Interviewer: The target is a NIPSNAP domain-containing protein from an Acidimicrobiia bacterium.

Target sequence: MQYIMRYALKDGVASDFRDWVQKNGQEMGDHAADGWSYLGTYFTVMGFGTFEVETRWEVENYSTFEAGFGDDTFQRLFGEWNDFINPNLPGETYLMKSAGDVAIME

Starting minibinder: MSELRVYDDGSESEEERREKRKLVSVHRFFERGPEKLTEEIFERFIEEHGLSARALVFQLYLFMRLEMPRERFKEILRRLLRVVKRREQ

Backbone model:
Amino acid sequence: MQYIMRYALKDGVASDFRDWVQKNGQEMGDHAADGWSYLGTYFTVMGFGTFEVETRWEVENYSTFEAGFGDDTFQRLFGEWNDFINPNLPGETYLMKSAGDVAIME
Amino acid sequence: MSELRVYDDGSESEEERREKRKLVSVHRFFERGPEKLTEEIFERFIEEHGLSARALVFQLYLFMRLEMPRERFKEILRRLLRVVKRREQ
Repeated sequence: MQYIMRYALKDGVASDFRDWVQKNGQEMGDHAADGWSYLGTYFTVMGFGTFEVETRWEVENYSTFEAGFGDDTFQRLFGEWNDFINPNLPGETYLMKSAGDVAIME
Repeated sequence: MSELRVYDDGSESEEERREKRKLVSVHRFFERGPEKLTEEIFERFIEEHGLSARALVFQLYLFMRLEMPRERFKEILRRLLRVVKRREQ
């Protein structure tokens, strides 16, 4: 199932953030907790929503949220990622299953 | 902060439903806001739910960092980190 983060950047940092993602995104993902896999970071090029960026993770199950993210490389890179995020515009998060993995209840 | 929406999935096992409820409980606990999230309330929540204090810090970052204003997040984080330090003595 996927954990999805949608957020806005600080003013004027989009190019720097794109470069940061290209350099560091996969490394941050490789040092994430067990059961977490980085899928990528995507920029909005057209849409009606207000979010500029979306980051997606594959997560194995609900219990993977109890893992500690104690890796020093992850903590450093996650801190750098956090510094790009607009502090005044809330983001959104979702935990989603594919259509093939869910039984819809009425 | 947006209201947490939770949907039922009929394919989930009893164990999966239990872990999902635990995760939902953490998110709803943080919805209380800084004036209600005292260090004493954090201690009680950790003990009653059998949660790792470090896991609670991580879930605060994942669910709440993007969902609330930065200053509100920092205040909650500071209180939780003080609780973590005391429990690790």

Designer: All structures and binding effects here are computed predictions, not measurements.

Interviewer: The first step edits the binder with E12D and F58M. Is it predicted to become less sticky toward the target?

Designer: No, about equally sticky, so the start remains the current lead. D12, in the loop before helix 1, keeps glutamate's hydrogen bond to target Y62 and salt bridge to K97. Flexible M58, in helix 3, reaches target F74 and F78 as well as F69, but binder D9 loses its own bridge to K97. Gains and losses may cancel.

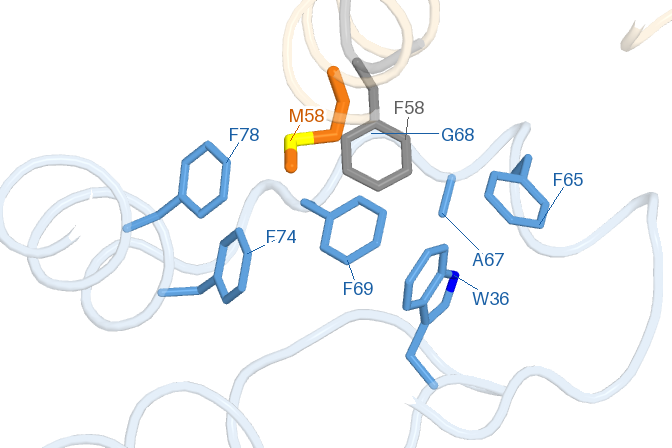
F58M near target F69, F74 and F78, with the old side chain gray, the new one orange and target residues blue. These views use one predicted model apiece and draw its polar contacts as dashes; the text counts only contacts that most of the models share.

Interviewer: Good or bad for predicted binding: G10M with L62F?

Designer: Neither. Loop residue M10 keeps its backbone hydrogen bond to target A103 and adds packing against A103 and M105. In helix 3, F62 still meets target Y3 and W36, trading F65 for M5, F69 and F78. The added bulk fits without paying off, so neither edit stays.

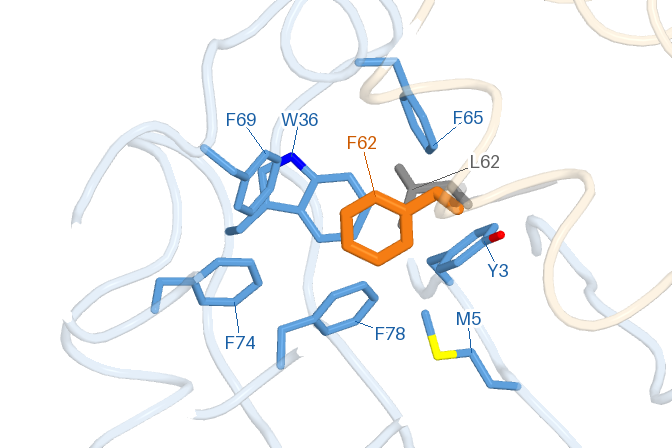
L62F with target Y3, M5, W36, F65, F69 and F78.

Interviewer: Should I prioritize D8L with E12Y?

Designer: No, predicted binding falls sharply, and the binder has no reliable placement. Both positions are in the early loop, where D8 rests against target M105 and E12 holds Y62 and K97. Tyrosine cannot form that salt bridge, a plausible cost, though D8L could also be responsible.

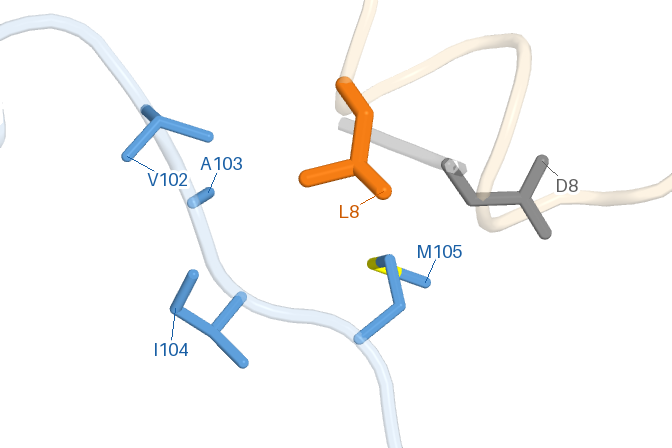
D8L overlaid on the earlier pose, beside target V102, A103, I104 and M105.

Interviewer: Is Y61L with R65T a predicted improvement or regression over the current lead?

Designer: Neither; it performs on par and is set aside. L61, in helix 3, keeps tyrosine's contact with target F78 and adds F69. In the following loop, T65 gives up arginine's hydrogen bond to target N82 and only grazes W81 and N82, suggesting that bond is dispensable.

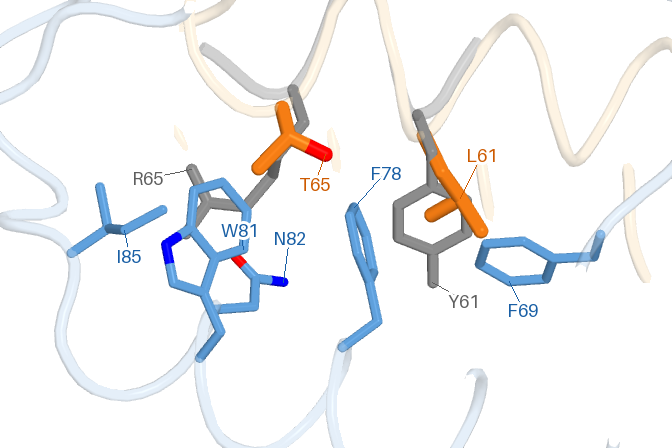
R65T and Y61L with target F69, F78, W81, N82 and I85.

Interviewer: With E16A and F58Q, does the modelled binder lose stickiness?

Designer: Yes, a great deal, and its position becomes uncertain. E16, in helix 1, only brushes target Y62, whereas F58 lies against F69. Putting a polar amide on that aromatic surface seems the likelier problem, but the edits aren't separated.

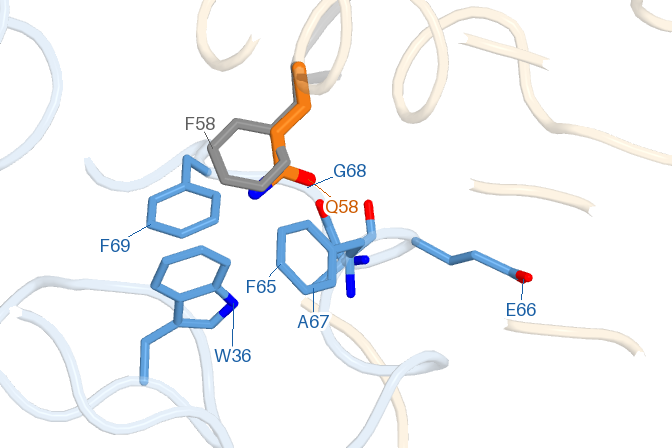
F58Q overlaid on the earlier pose, near target W36, F65 and F69.

Interviewer: Are R65V and R70I good or bad for computed binding?

Designer: Neither, so they aren't kept. V65 loses the hydrogen bond to target N82. I70, in helix 4, still touches target P87 and removes a positive charge near target K10. That ought to ease repulsion, but no net benefit appears, and binder E67 loses its bond to the target's T93 backbone.

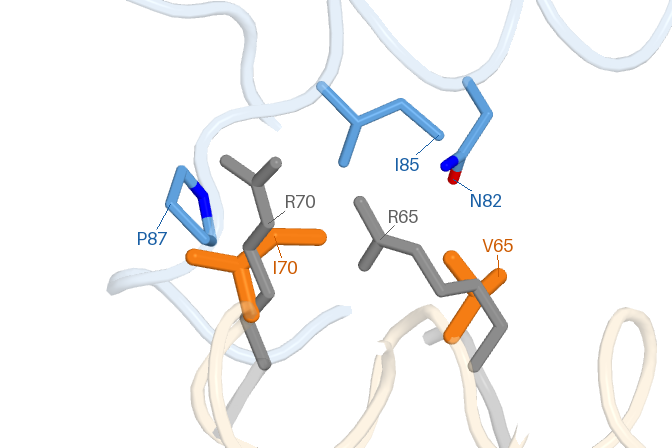
R70I and R65V with target N82, I85 and P87.

Interviewer: Does L23V with F58L deserve priority?

Designer: No, expected binding drops steeply, with no dependable docking arrangement. In the current lead, L23 in helix 1 meets target F65, and F58 meets F69. Both replacements stay hydrophobic but are smaller, so reach may matter as much as greasiness.

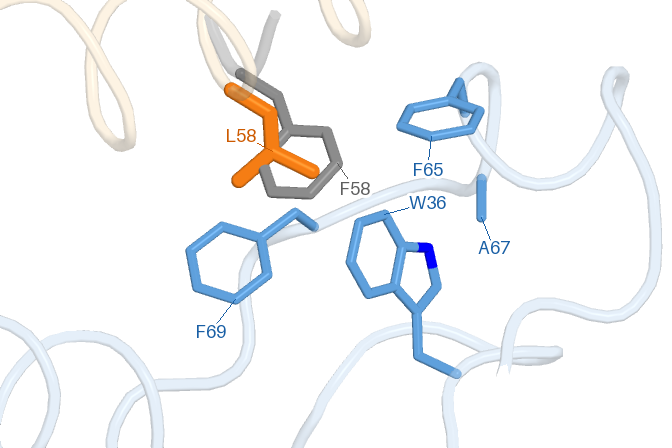
F58L with target W36, F65, A67 and F69.

Interviewer: How does L23R with F58Y compare, improvement or regression?

Designer: A large predicted regression, again without a trustworthy pose. Arginine brings charge to the spot facing target F65, and tyrosine adds a hydroxyl beside F69. Burying either without a polar partner could be costly, and I can't tell which matters more.

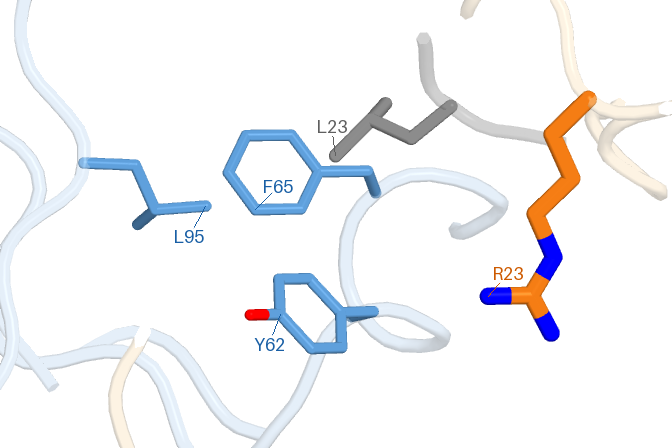
L23R overlaid on the earlier pose, near target Y62, F65 and L95.

Interviewer: Do E67N and R70E make the binder less sticky in the prediction?

Designer: No, stickier, and this becomes the current lead. Loop residue N67 hydrogen-bonds to target T93, whose backbone the glutamate bound. E70 keeps the P87 contact without arginine's like charge near target K10, and binder E16 settles against target Y62. Charge relief may help, but R70I also offered it without a gain, so neither edit gets sole credit.

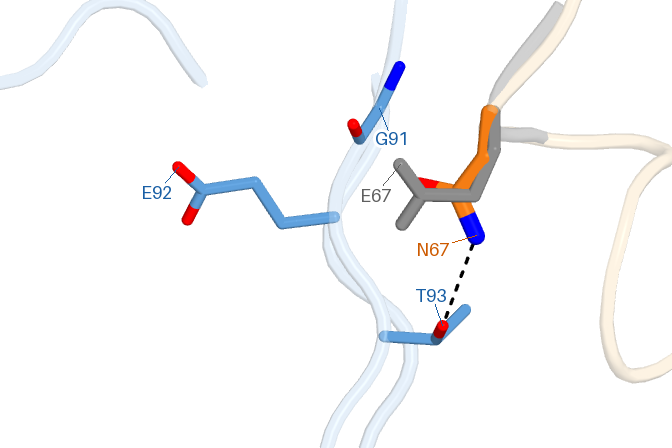
E67N with target G91, E92 and T93.

Interviewer: Good or bad in the model: E12S with L23F?

Designer: Bad, so both are dropped. F23 spreads from target F65 onto Y62 and L95, but short, uncharged S12 loses its hold on Y62 and K97. Binder D9 and E16 pick up some of those interactions, apparently not enough. With the tolerated E12D, this suggests position 12 prefers an acid.

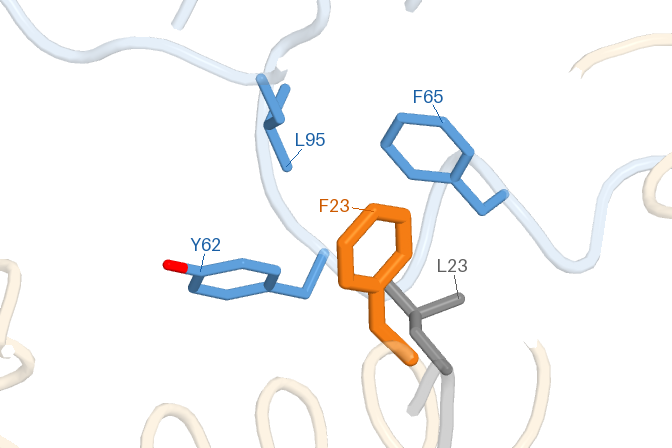
L23F with target Y62, F65 and L95.

Interviewer: Should G10P with A55G be high on my list?

Designer: Yes, predicted binding rises, and both join the current lead. Where glycine only skims target A103 and M105, proline's ring rests against them and may stiffen the loop. G55 gives up alanine's contact with target E66, while nearby F58 shifts toward target F65 and G68, away from F74. Either change could drive the gain.

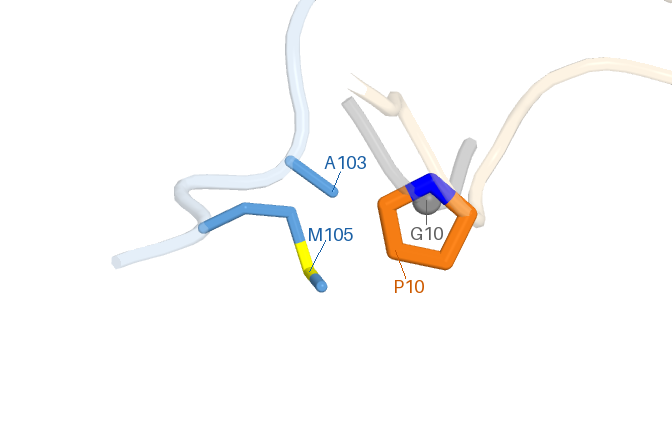
G10P with target A103 and M105.

Interviewer: Is D9E with L62W a computed advance or a setback?

Designer: A major setback, with no convincing placement. Binder D9 bridges to target K97 and bonds to the A103 backbone, geometry a longer acid might upset. L62 sits among target Y3, W36 and F65. Phenylalanine fits there, but tryptophan may be too large.

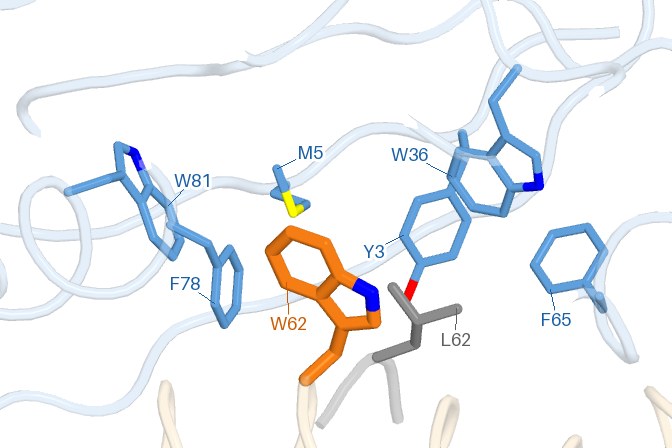
L62W with target Y3, M5, W36, F65, F78 and W81.

Interviewer: Would Q59E and Y61R leave the binder less sticky?

Designer: Yes, less sticky by prediction, so neither stays. E59 still touches target F65 but loses glutamine's hydrogen bond to its backbone; a carboxylate has no hydrogen to donate. R61 keeps target F78 and loses F69. Both put charge on helix 3 near aromatic rings, probably a poor match.

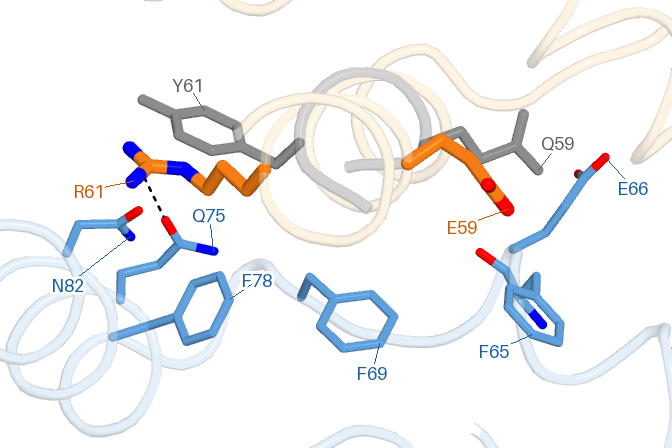
Y61R and Q59E with target F65, E66, F69, F78 and N82.

Interviewer: Are Y61L and L66N expected to help or hurt?

Designer: They hurt, and are left behind. L61 keeps target F78 but not F69. Loop residue L66 nestles among target M5, Y7, I85, G91 and T93, with a backbone hydrogen bond to G91; polar N66 merely touches G91. Since Y61L is tolerated in an earlier background, losing that hydrophobic anchor is the likelier cause.

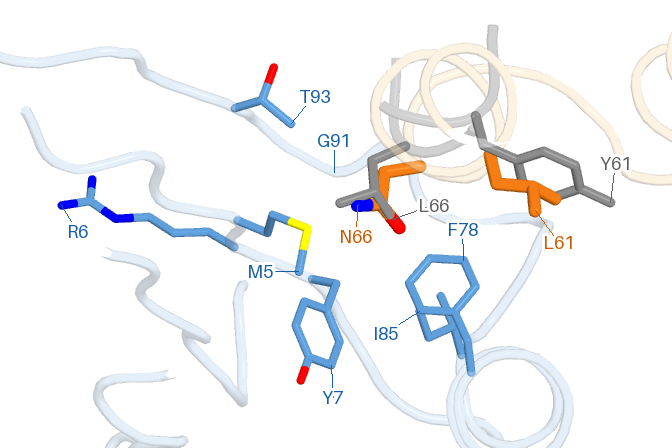
L66N and Y61L with target M5, Y7, F78, I85, G91 and T93.

Interviewer: Is E19A with Q59M worth prioritizing?

Designer: Yes, modelled binding rises, making this the current lead. In helix 1, E19 touches target S63 but sits near the similarly charged E66; alanine removes that conflict and contacts Y62. M59 exchanges the backbone hydrogen bond to target F65 for nonpolar packing against that residue. Both are plausible contributors.

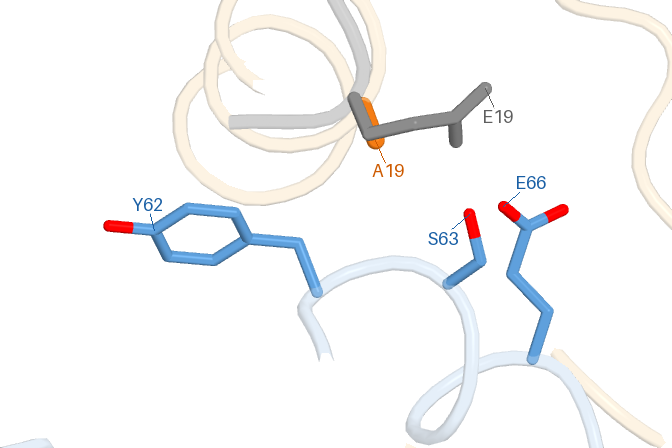
E19A with target Y62, S63 and E66.

Interviewer: G50R with F63L: improvement or regression?

Designer: Neither; predicted binding is on par, and the current lead stands. Loop residue G50 just grazes target E66, and arginine finds no lasting partner despite the opposite charge. L63, in helix 3, keeps phenylalanine's contact with target F65, so a ring seems optional there.

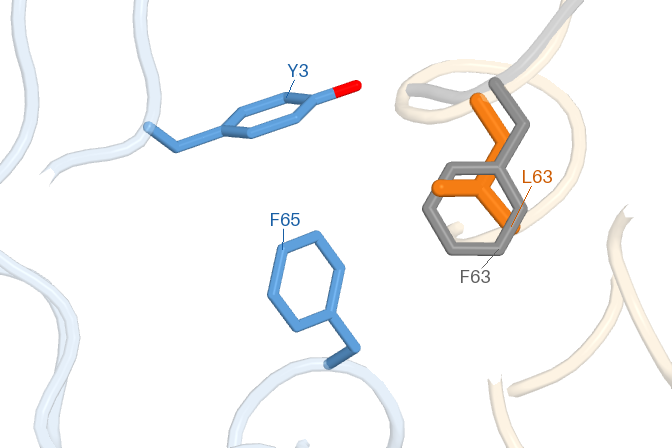
F63L with target Y3 and F65.

Interviewer: With R65Y and E70I, does predicted stickiness fall?

Designer: No, it's about the same, so these aren't carried forward. Y65 keeps the contact with target I85 and bonds to N82 through that residue's backbone. I70 touches target P87 just as glutamate does, suggesting that negative charge isn't essential there.

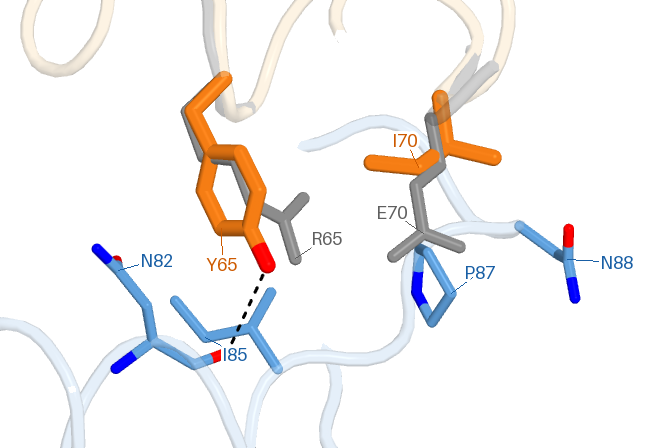
R65Y and E70I with target N82, I85, P87 and N88.

Interviewer: Good or bad for expected binding: D9S with L23T?

Designer: Very bad. T23 still meets target Y62 and F65, though it is smaller and more polar than leucine. S9 replaces the K97 salt bridge with a hydrogen bond and binds the target's backbone at D101 instead of A103. Binder Y7 also loses its bonds to the A103 and M105 backbone, so the loop's grip on the target's tail seems to slip.

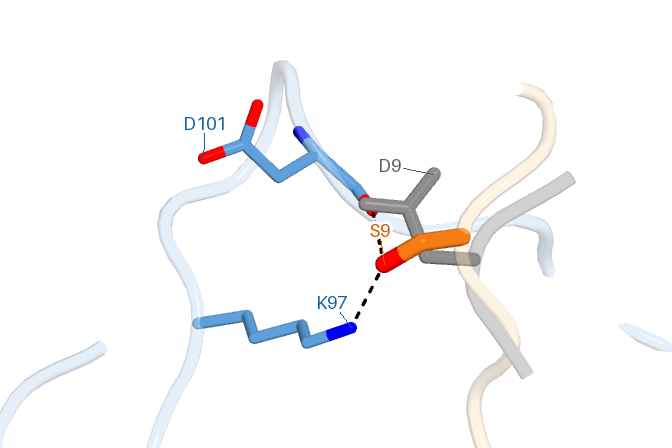
D9S with target K97 and D101, the old binder overlaid on the new pose.

Interviewer: Should I favor E16R with F63Y?

Designer: No, computed binding falls a long way. R16 leaves target Y62 for N61 and brings positive charge near K97, while Y63 moves from target F65 to Y3. Binder Y7 again loses its bonds to the tail. Repulsion could explain this, though the added hydroxyl may contribute.

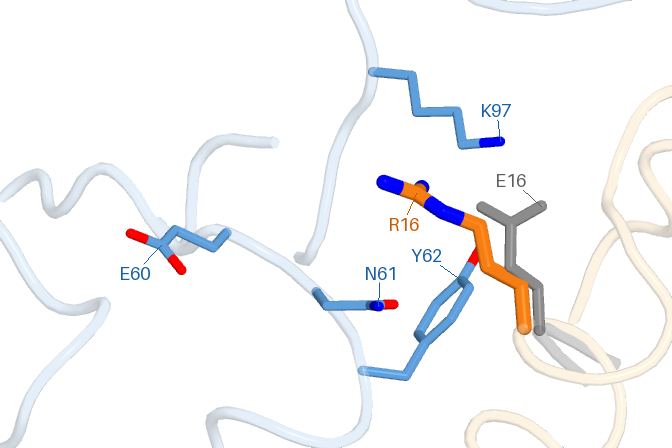
E16R with target E60, N61, Y62 and K97.

Interviewer: Which design comes out best overall?

Designer: The one carrying G10P, E19A, A55G, Q59M, E67N and R70E. It is predicted to bind far better than the start, with a confidently modelled interface.

Final sequence: MSELRVYDDPSESEEERRAKRKLVSVHRFFERGPEKLTEEIFERFIEEHGLSARGLVFMLYLFMRLNMPEERFKEILRRLLRVVKRREQ

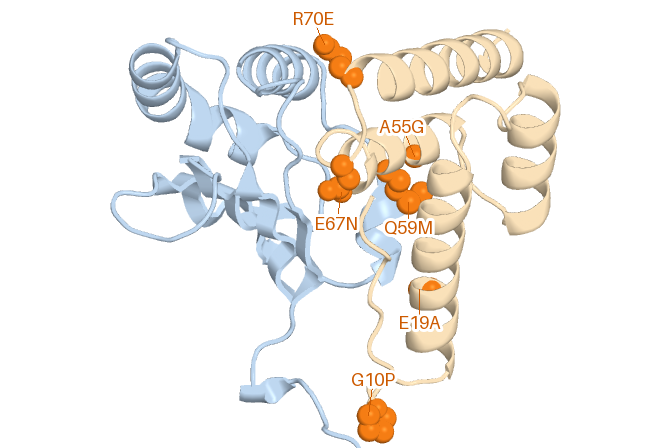
The whole final complex, with the target pale blue, the binder pale orange and side chains differing from the start as orange spheres.

Interviewer: What does this target want from a binder?

Designer: The predictions favor a hydrophobic center, with the caution that every edit comes paired. Binder L23, F58, M59, Y61, L62 and F63 cover the aromatic surface of target Y3, W36, Y62, F65, F69 and F78. Position 58 seems to want phenylalanine or methionine, 62 leucine or phenylalanine, and 23 does best as leucine. L66 supplies a nonpolar anchor among target M5, Y7 and I85.

At the edge, they favor acids at binder positions 9 and 12 for target K97, proline at 10 against A103, and a loop that preserves binder Y7's bonds to the tail's backbone. A small neutral residue suits position 19, while 65 and 70 tolerate variety.

They disfavor charged or polar replacements in the hydrophobic center, shrinking 23 or 66, tryptophan at 62, and like charges near target K97 or E66. Extra contacts alone don't ensure better predicted binding.